A binder for this site on an Hpt domain-containing protein from the PVC group has to satisfy two kinds of chemistry at once. One stretch of the surface is hydrophobic, built from leucine, isoleucine and alanine. Another is polar and basic, with lysine, arginine and histidine. A small helical protein has to cover the first without leaving the polar groups of the second buried and unpaired.

The target sequence: MKAPVDVHTMMNQPFNENSNSTGNRMTDDPLSRIEGLDFTRGLYLAAGKRELYAAILTAFLKNNADVVERVREACAVHDMKTATRLVHSLKGAAGTIGAVRLQETSLAAERALSEGEAQAAETEIREIERQMMPLLSQLREALL

The starting design, a 64-residue minibinder: MSLIEEAKKKIEENPGKAEIYFKEFRFIIKKLAKKGIIDGEQVVENLDELEELEFEVLQKRKEQ

Backbone model:
């Protein structure tokens, strides 16, 4: 059951949380050892709650495991709007989990696709794949 | 009014500030999660909806 949200009141409040006071040391957490994942940044974006961050990472794994395949399929049938939407969504998800380089590469892919720059897009999609393979593998090991 | 409906409304009222509103609504999602008002599944749902809205806004700009 979901409670109603008063968006207007929330928009007028400053954020003042200090994630460093959680007592959870960064180097002690298996999630902190995942290559391509900025644990400190991702935990900060999850409001300092390790369990919330783990849930967000689990959702990322579930929702994005096949994203490179889906992008390539869209490109193969010349559905460039779908390809662009998929990398746009990956860019946002990468930012949410603290995968900073993946977010940057996804942004570059999105720009190349939206501008019709086929070779630049392929270069960035290959780089997304190179980053995603070890990230997904590490997430499966750490969360499942 | 849902968080995404409020975001749509603000962007429609002032399209030039859309990127500011996206940042603000991501911040609100984080605050709601910190307060325990929404859980992890709700965080992902709201962020997904916000990303779809952002894509729609970007598509409109290209169609001009």
């Amino acid at each position: 059951m979901k409670a109603p949200v008063d968006v207007h009141t929330m928009m007028n409040q400053p954020f003042n949380e200090n994630s460093n006071s959680t007592g959870n040391r960064m180097t002690d957490d298996p999630l902190s050892r995942i290559e391509g994942l900025d644990f400190t940044r991702g935990l900060y974006l999850a409001a300092g709650k390790r369990e919330l961050y783990a849930a967000i990472l689990t959702a990322f794994l579930k929702n994005n495991a096949d994203v490179v395949e889906r992008v390539r399929e869209a490109c193969a049938v010349h559905d460039m709007k779908t390809a662009t939407r998929l990398v746009h969504s990956l860019k946002g998800a990468a930012g949410t989990i603290g995968a900073v380089r993946l977010q940057e590469t996804s942004l570059a892919a999105e720009r190349a696709l939206s501008e019709g720059e086929a070779q630049a897009a392929e270069t960035e999609i290959r780089e997304i794949e190179r980053q995603m393979m070890p990230l997904l593998s590490q997430l499966r090991e750490a969360l499942l | 009014m849902s968080l995404i409906e409020e975001a749509k409304k603000k962007i429609e009222e002032n399209p030039g500030k859309a990127e500011i509103y996206f940042k603000e609504f991501r911040f609100i999602i984080k605050k709601l999660a910190k307060k325990g008002i929404i859980d992890g599944e709700q965080v992902v749902e709201n962020l997904d909806e916000l990303e779809e809205l952002e894509f729609e806004v970007l598509q409109k700009r290209k169609e001009q």

All structures and binding outcomes here come from computation, not experiment.

At the outset, the binder's second helix places K30, A33 and K34 near the target's Y44, A47 and K49. Its third helix lays V43 and V44 against the target's I56, then runs past H88 to bring F55 alongside K81 and R85. Substitutions always refer to the binder, and each variant is made from and compared with the reference, the best design so far.

With F27A/K34E, the modelled interaction gets stronger. Both positions are in helix 2, and position 27 has no steady target contact before or after. E34 does what the lysine did, resting against the target's A47 and hydrogen bonding through the backbone to K49. An acid may be a better neighbour for K49 than another lysine, but the contacts show no difference and neither substitution can take sole credit. This pair becomes the reference.

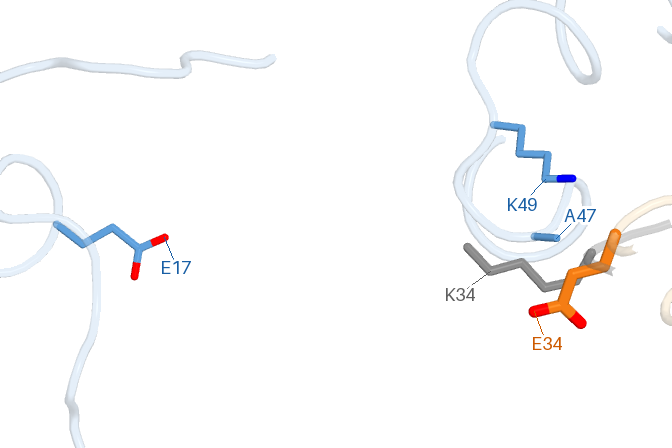
K34E near the target's E17, A47 and K49, with the old side chain gray, the new one orange and target residues blue. The close-ups each come from a single predicted structure, whose polar contacts are dashed; the text counts only contacts that most of the models share.

D39E/F55Y is predicted to destabilize the complex severely, leaving no reliable binding pose. In the reference, the binder's loop residue D39 only grazes the target's L52, while F55 nestles among K81, T84, R85 and H88. Tyrosine's extra hydroxyl needs both room and a hydrogen-bond partner, so it is the likelier suspect, though D39E could contribute.

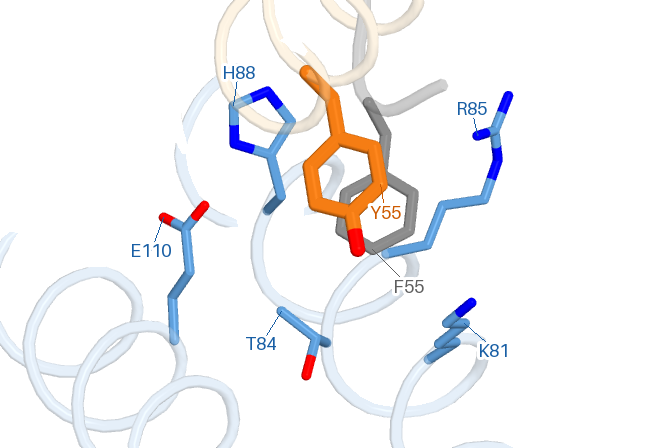
F55Y beside the target's K81, T84, R85, H88 and E110.

For E34Q/F55Y, the predicted effect is strongly negative, and again no dependable pose emerges. Glutamine removes the charge next to the target's K49, although it could in principle make the same backbone bond. Two large losses now share tyrosine at binder position 55, which points toward the hydroxyl without isolating it.

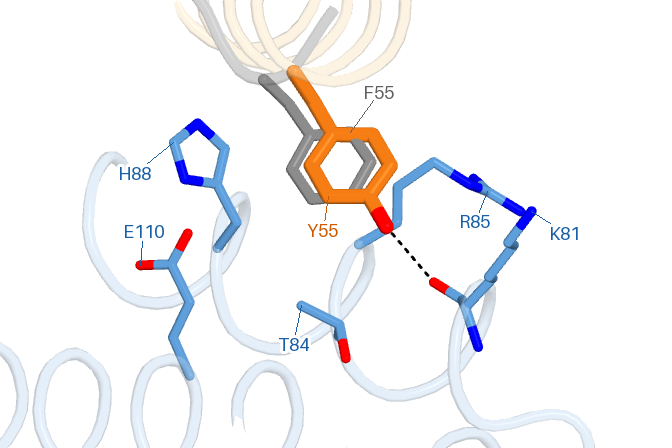
F55Y and the surrounding target residues K81, T84, R85 and H88.

V44F leaves predicted affinity about where it was. The valine in helix 3 sits on the target's I56 and A59, whereas the larger ring meets A59, F60, N63 and A93. The pose shifts, bringing the binder's K10, Y21 and F25 against the target's M11. A different set of contacts is not necessarily a better one, and the reference keeps its valine.

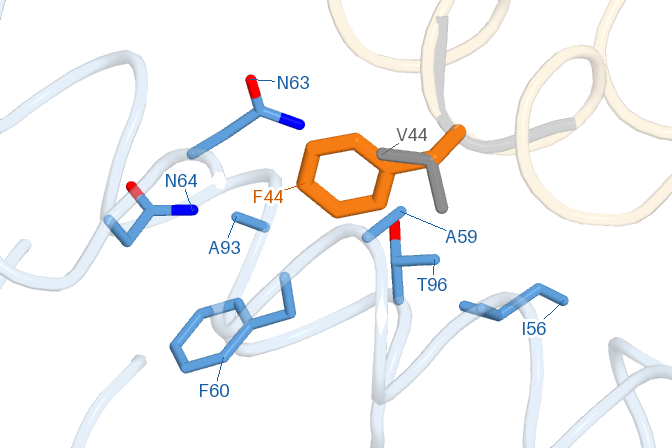
V44F with the old binder laid onto the new pose, near the target's I56, A59, F60, N63 and A93.

D39W/K62H is expected to reduce affinity sharply. The binder's loop trades a small acid at the edge of the target's L52 for a bulky indole. Near the end of helix 3, histidine replaces a lysine that hydrogen bonds to the backbone of the target's S114. Either a crowded loop or the shorter reach could matter, but the variant has no trustworthy pose to distinguish them.

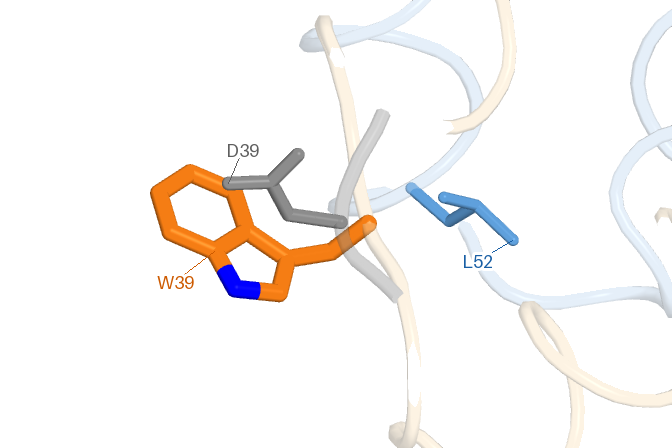
D39W near the target's L52, with the variant laid onto the earlier design's pose.

Under K30L/E34I, the modelled interaction gets weaker. In the reference, binder K30 lies against the target's L45, and E34 contacts A47 and K49. Both become hydrophobic, and the binder no longer settles into a convincing pose. Isoleucine gives up the charge near K49 and, being branched close to the backbone, is also less comfortable in a helix.

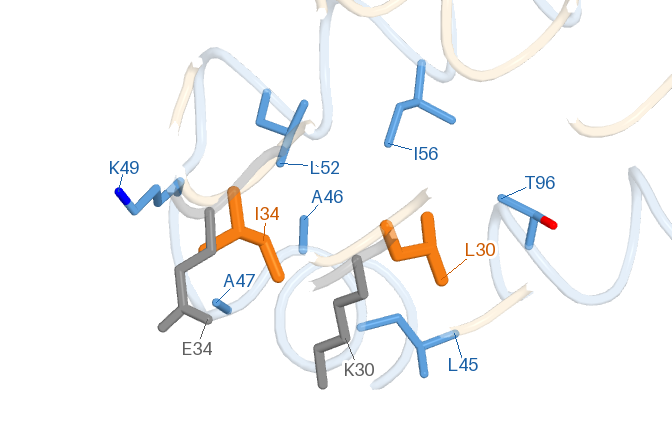
K30L/E34I facing the target's L45, A47, K49, L52 and I56.

K30L alone makes no appreciable difference to predicted binding. The leucine only brushes the target's L45, where the longer lysine made fuller contact, so hydrophobicity by itself buys nothing here. This suggests that the previous loss came from E34I or from the combination. K30 stays in the reference.

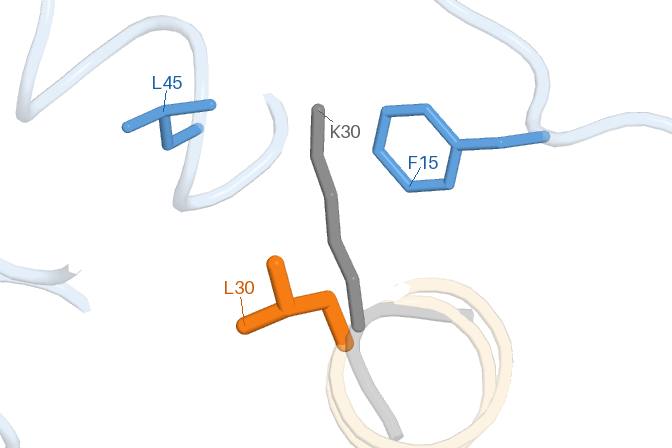
K30L near the target's F15 and L45, with the old binder laid onto the new pose.

E51D is expected to enhance affinity substantially. In the middle of helix 3, the glutamate lies against the target's G92 and makes two kinds of hydrogen bond to H88, one involving the backbone. Aspartate keeps only the backbone bond, so added contacts cannot explain the gain. Perhaps the helices approach so closely at this glycine that a shorter acid fits with less strain. D51 is carried forward.

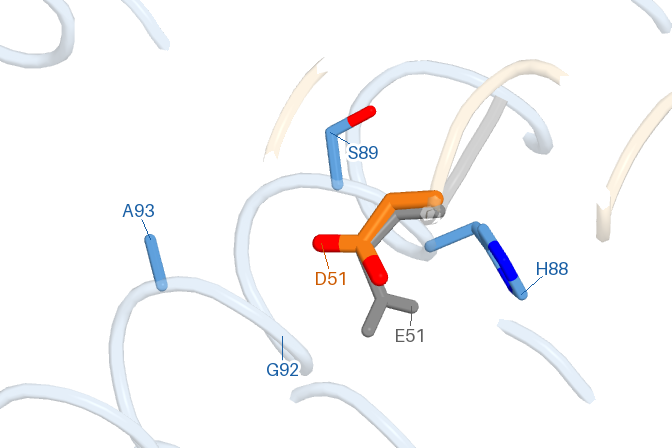
E51D opposite the target's H88, S89, G92 and A93.

The predicted effect of K35R is neutral. At the end of binder helix 2, the lysine just reaches the target's K49, and arginine adds glancing contact with M10 and Q13. The charge is the same and the contacts remain peripheral, which probably explains the indifference. The reference is unchanged.

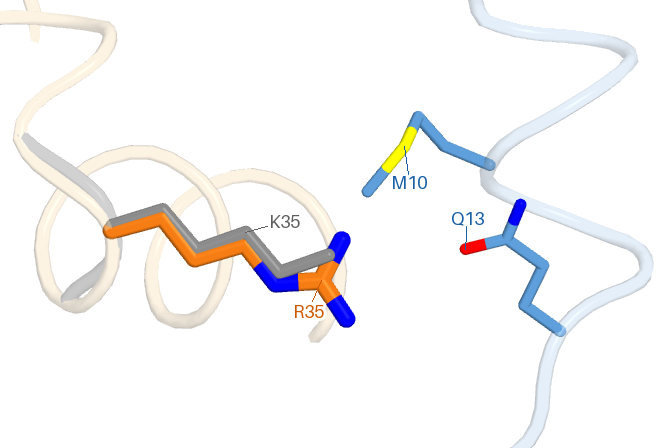
K35R near the target's M10 and Q13, with the old binder laid onto the new pose.

Q59E is predicted to stabilize the complex. Late in helix 3, the glutamine rests on the target's K81. Glutamate touches that lysine more lightly, and the binder's K62 loses its hydrogen bond to the target's S114. No salt bridge appears at K81, so the gain may come from longer-range attraction between the new acid and this basic patch. E59 joins the reference.

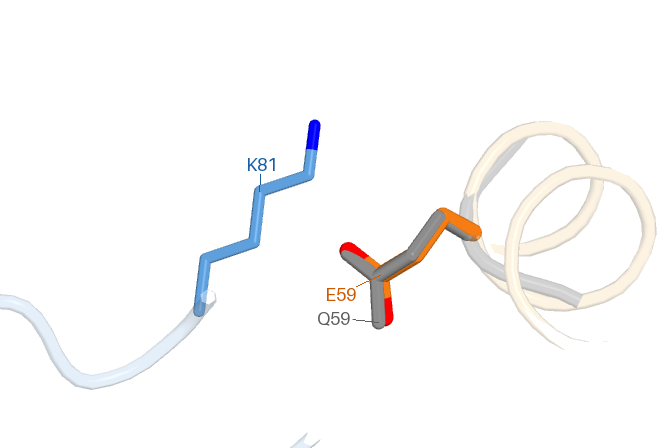
Q59E next to the target's K81.

A33G has a negative predicted effect. The alanine's methyl group, on helix 2, sits against the target's L52, which glycine hardly reaches. Binder K30 and V43 also lose their packing on the target's L45 and I56, and the salt bridge from binder E41 to target K62 disappears. Glycine removes a contact and tends to loosen helices, which could explain why the losses spread.

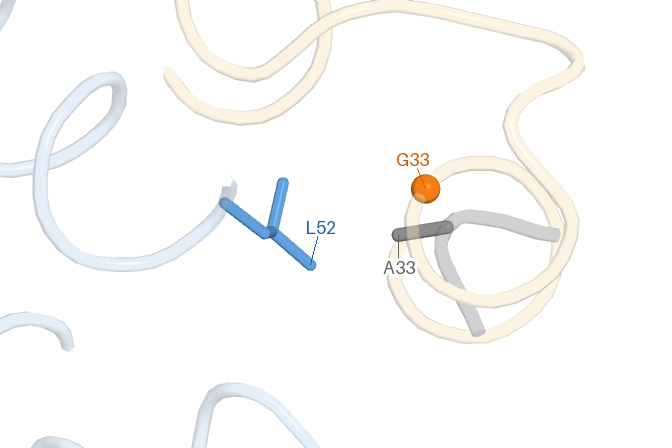
A33G beside the target's L52.

With V44L/K62M, the modelled interaction gets much weaker. Leucine keeps the valine's contacts with the target's I56 and A59 and adds F60 and T96, while methionine gives up a faint touch on S114. Binder D48 gains a hydrogen bond to the target's S89 and binder E59 a salt bridge to K81, but binder E54 loses its hydrogen bond to H88. That lost bond may matter, although the contacts do not clearly account for so large a drop or assign it to either substitution.

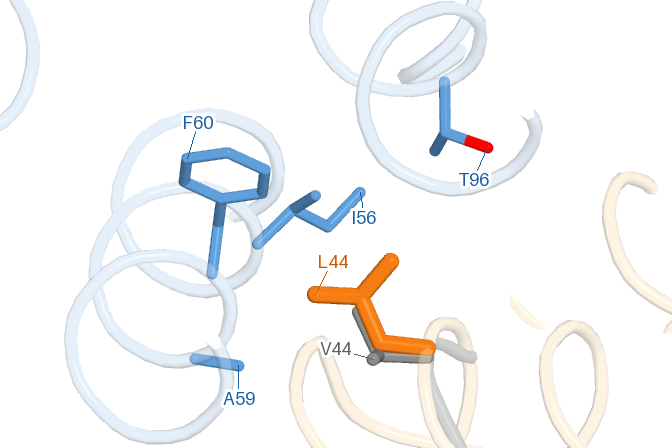
V44L near the target's I56, A59, F60 and T96, with the old binder laid onto the new pose.

F55I is predicted to destabilize the complex badly, and no credible pose remains. Phenylalanine offers a flat face to the target's H88, T84 and the long side chains of K81 and R85. Isoleucine is hydrophobic too, but shorter and branched. Taken with the tyrosine variants, this suggests that the site prefers an aromatic ring without a polar tip.

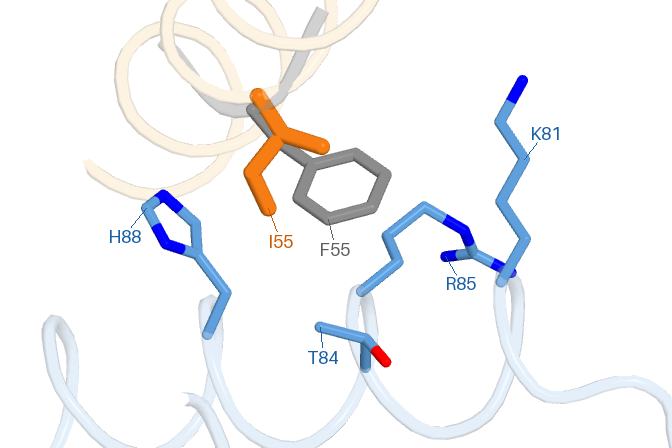
F55I among the target's K81, T84, R85 and H88, with the variant laid onto the earlier design's pose.

Predicted binding holds level with V44A/E52D. Alanine gives up the target's I56 and only skims A59. At binder position 52, either acid makes marginal contact with the target's R85 and S89. Neither side chain seems to bear much load, and the pair is not kept.

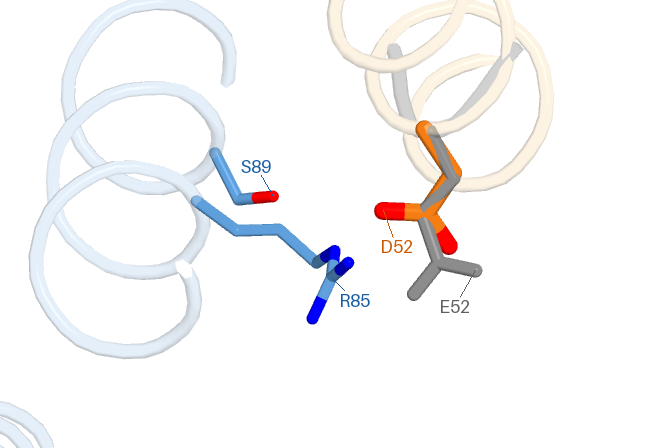
E52D near the target's R85 and S89.

K30L/E54D is expected to reduce affinity greatly. Leucine again makes scant contact with the target's L45. On helix 3, D54 both packs against and hydrogen bonds to the target's H88, as E54 does, and binder R26 gains a hydrogen bond to the target's T96. The contacts offer no clear cause. Since K30L was neutral in an earlier reference, suspicion falls on E54D, whose shorter side chain may hold H88 only at the cost of strain.

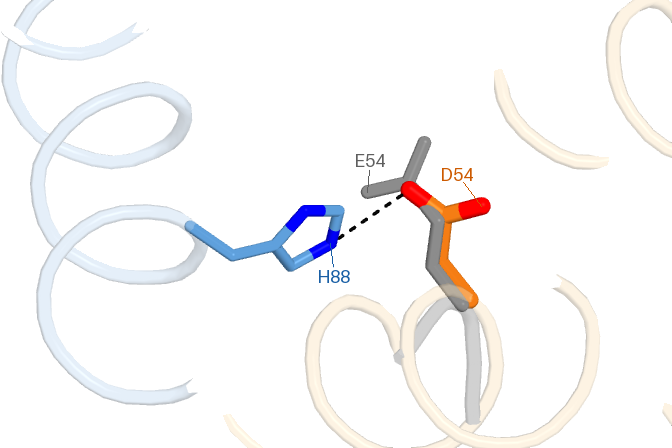
E54D at the target's H88, with the old binder laid onto the new pose.

For K30W/D48A, the predicted effect is positive. Where the lysine meets only the target's L45, tryptophan spans L45, I56 and T96, covering more of the hydrophobic surface than leucine managed. On helix 3, alanine drops the aspartate's slight contact with the target's N63. The indole is the more visible explanation, but alanine could help by favoring the helix. Both substitutions enter the reference.

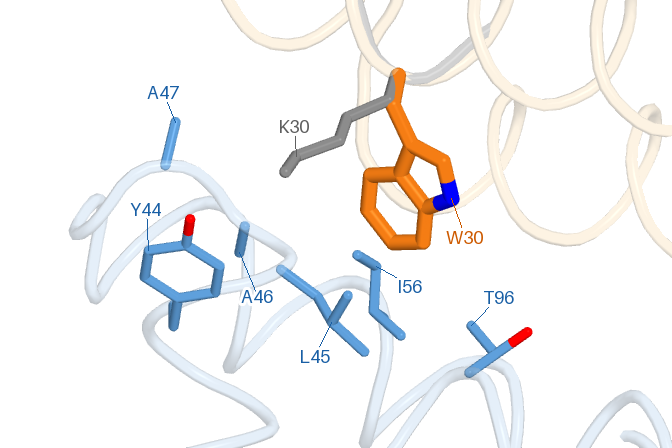
K30W among the target's Y44, L45, A46, A47, I56 and T96.

V44A on its own leaves the modelled interaction essentially unchanged. As before, the target's I56 is released and A59 is only lightly touched. Valine's packing apparently adds little, although it remains in the reference.

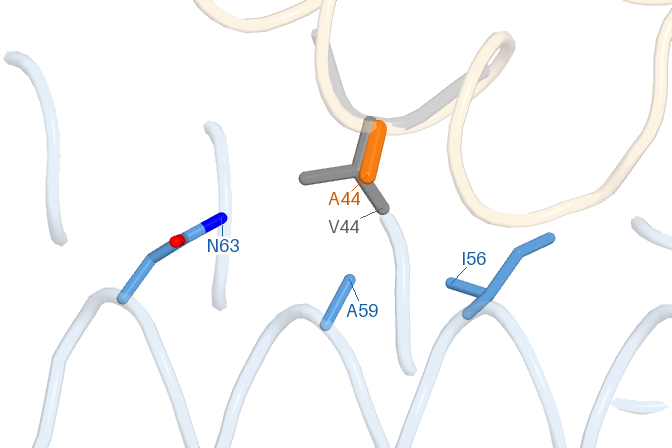
V44A near the target's I56, A59 and N63.

W30E is predicted to destabilize the complex. The indole's contacts with the target's L45, I56 and T96 vanish, and glutamate finds no steady partner on this largely nonpolar patch. Because A48 is still present in the binder, the result supports a contribution from the tryptophan itself, which is retained.

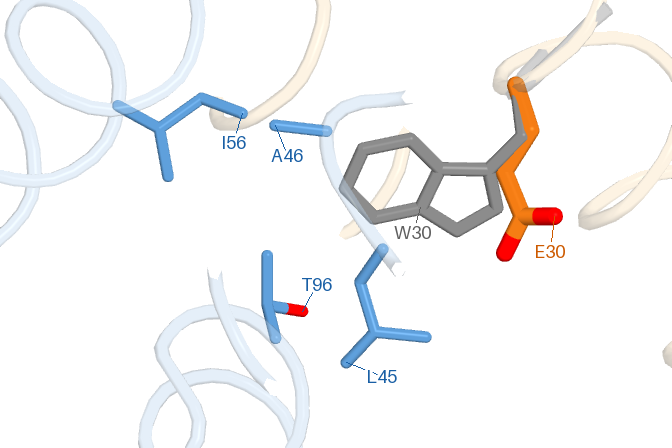
W30E facing the target's L45, A46, I56 and T96.

With V43F, the modelled interaction gets weaker. Early in helix 3, the valine sits on the target's I56. Phenylalanine keeps that contact and extends to T96, but binder W30 loses its own contact with I56. The two rings plausibly compete for the same surface, and valine stays.

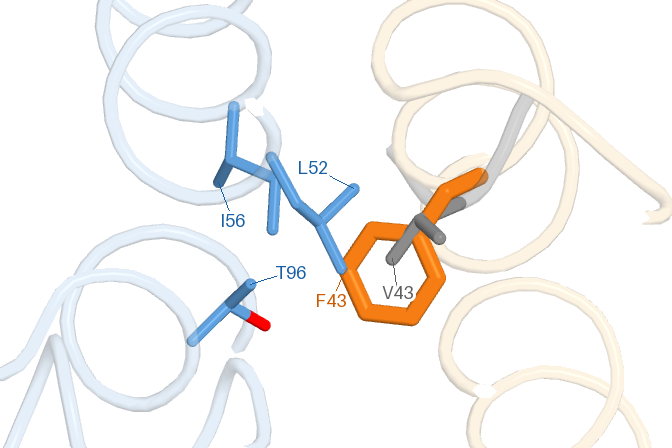
V43F near the target's L52, I56 and T96.

The best design overall is therefore the K30W/D48A variant, which carries F27A/K30W/K34E/D48A/E51D/Q59E relative to the start. Its interface is modelled with confidence, and its predicted binding is far stronger than the starting design's.

Its sequence: MSLIEEAKKKIEENPGKAEIYFKEFRAIIWKLAEKGIIDGEQVVENLAELDELEFEVLEKRKEQ

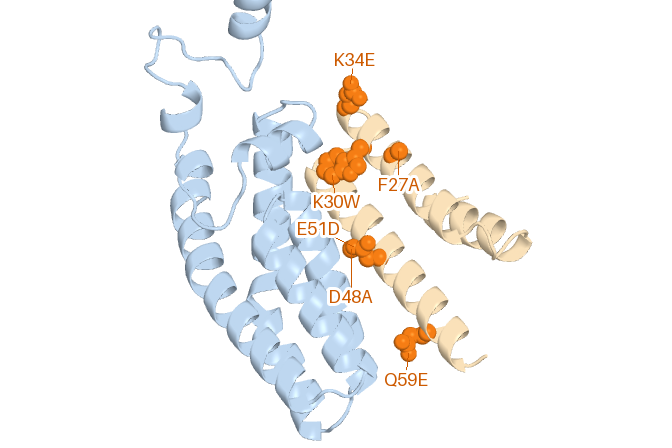
The final complex, with the target pale blue, the binder pale orange and the side chains that differ from the start as orange spheres.

On the hydrophobic side of this target, the predictions favor a broad aromatic at binder position 30 to span the target's L45, I56 and T96. Around it, the binder's A33 covers L52, a compact V43 shares I56, and L47 rests on T96. Binder position 44 is more forgiving, accepting alanine or phenylalanine with no predicted gain. Glutamate at 34 is a reasonable choice beside the target's K49, though its effect is never isolated.

On the basic side, the predictions favor phenylalanine at binder position 55, set among the target's K81, T84, R85 and H88, with acids of particular lengths nearby: aspartate at 51, probably glutamate at 54 for H88, and glutamate at 59 near K81. They argue against glycine at 33, an acid at 30, a second ring at 43 and isoleucine at 55, and less directly against tyrosine at 55, isoleucine at 34 and aspartate at 54. In these models, the shape and charge of each side chain are better guides than the number of contacts it makes.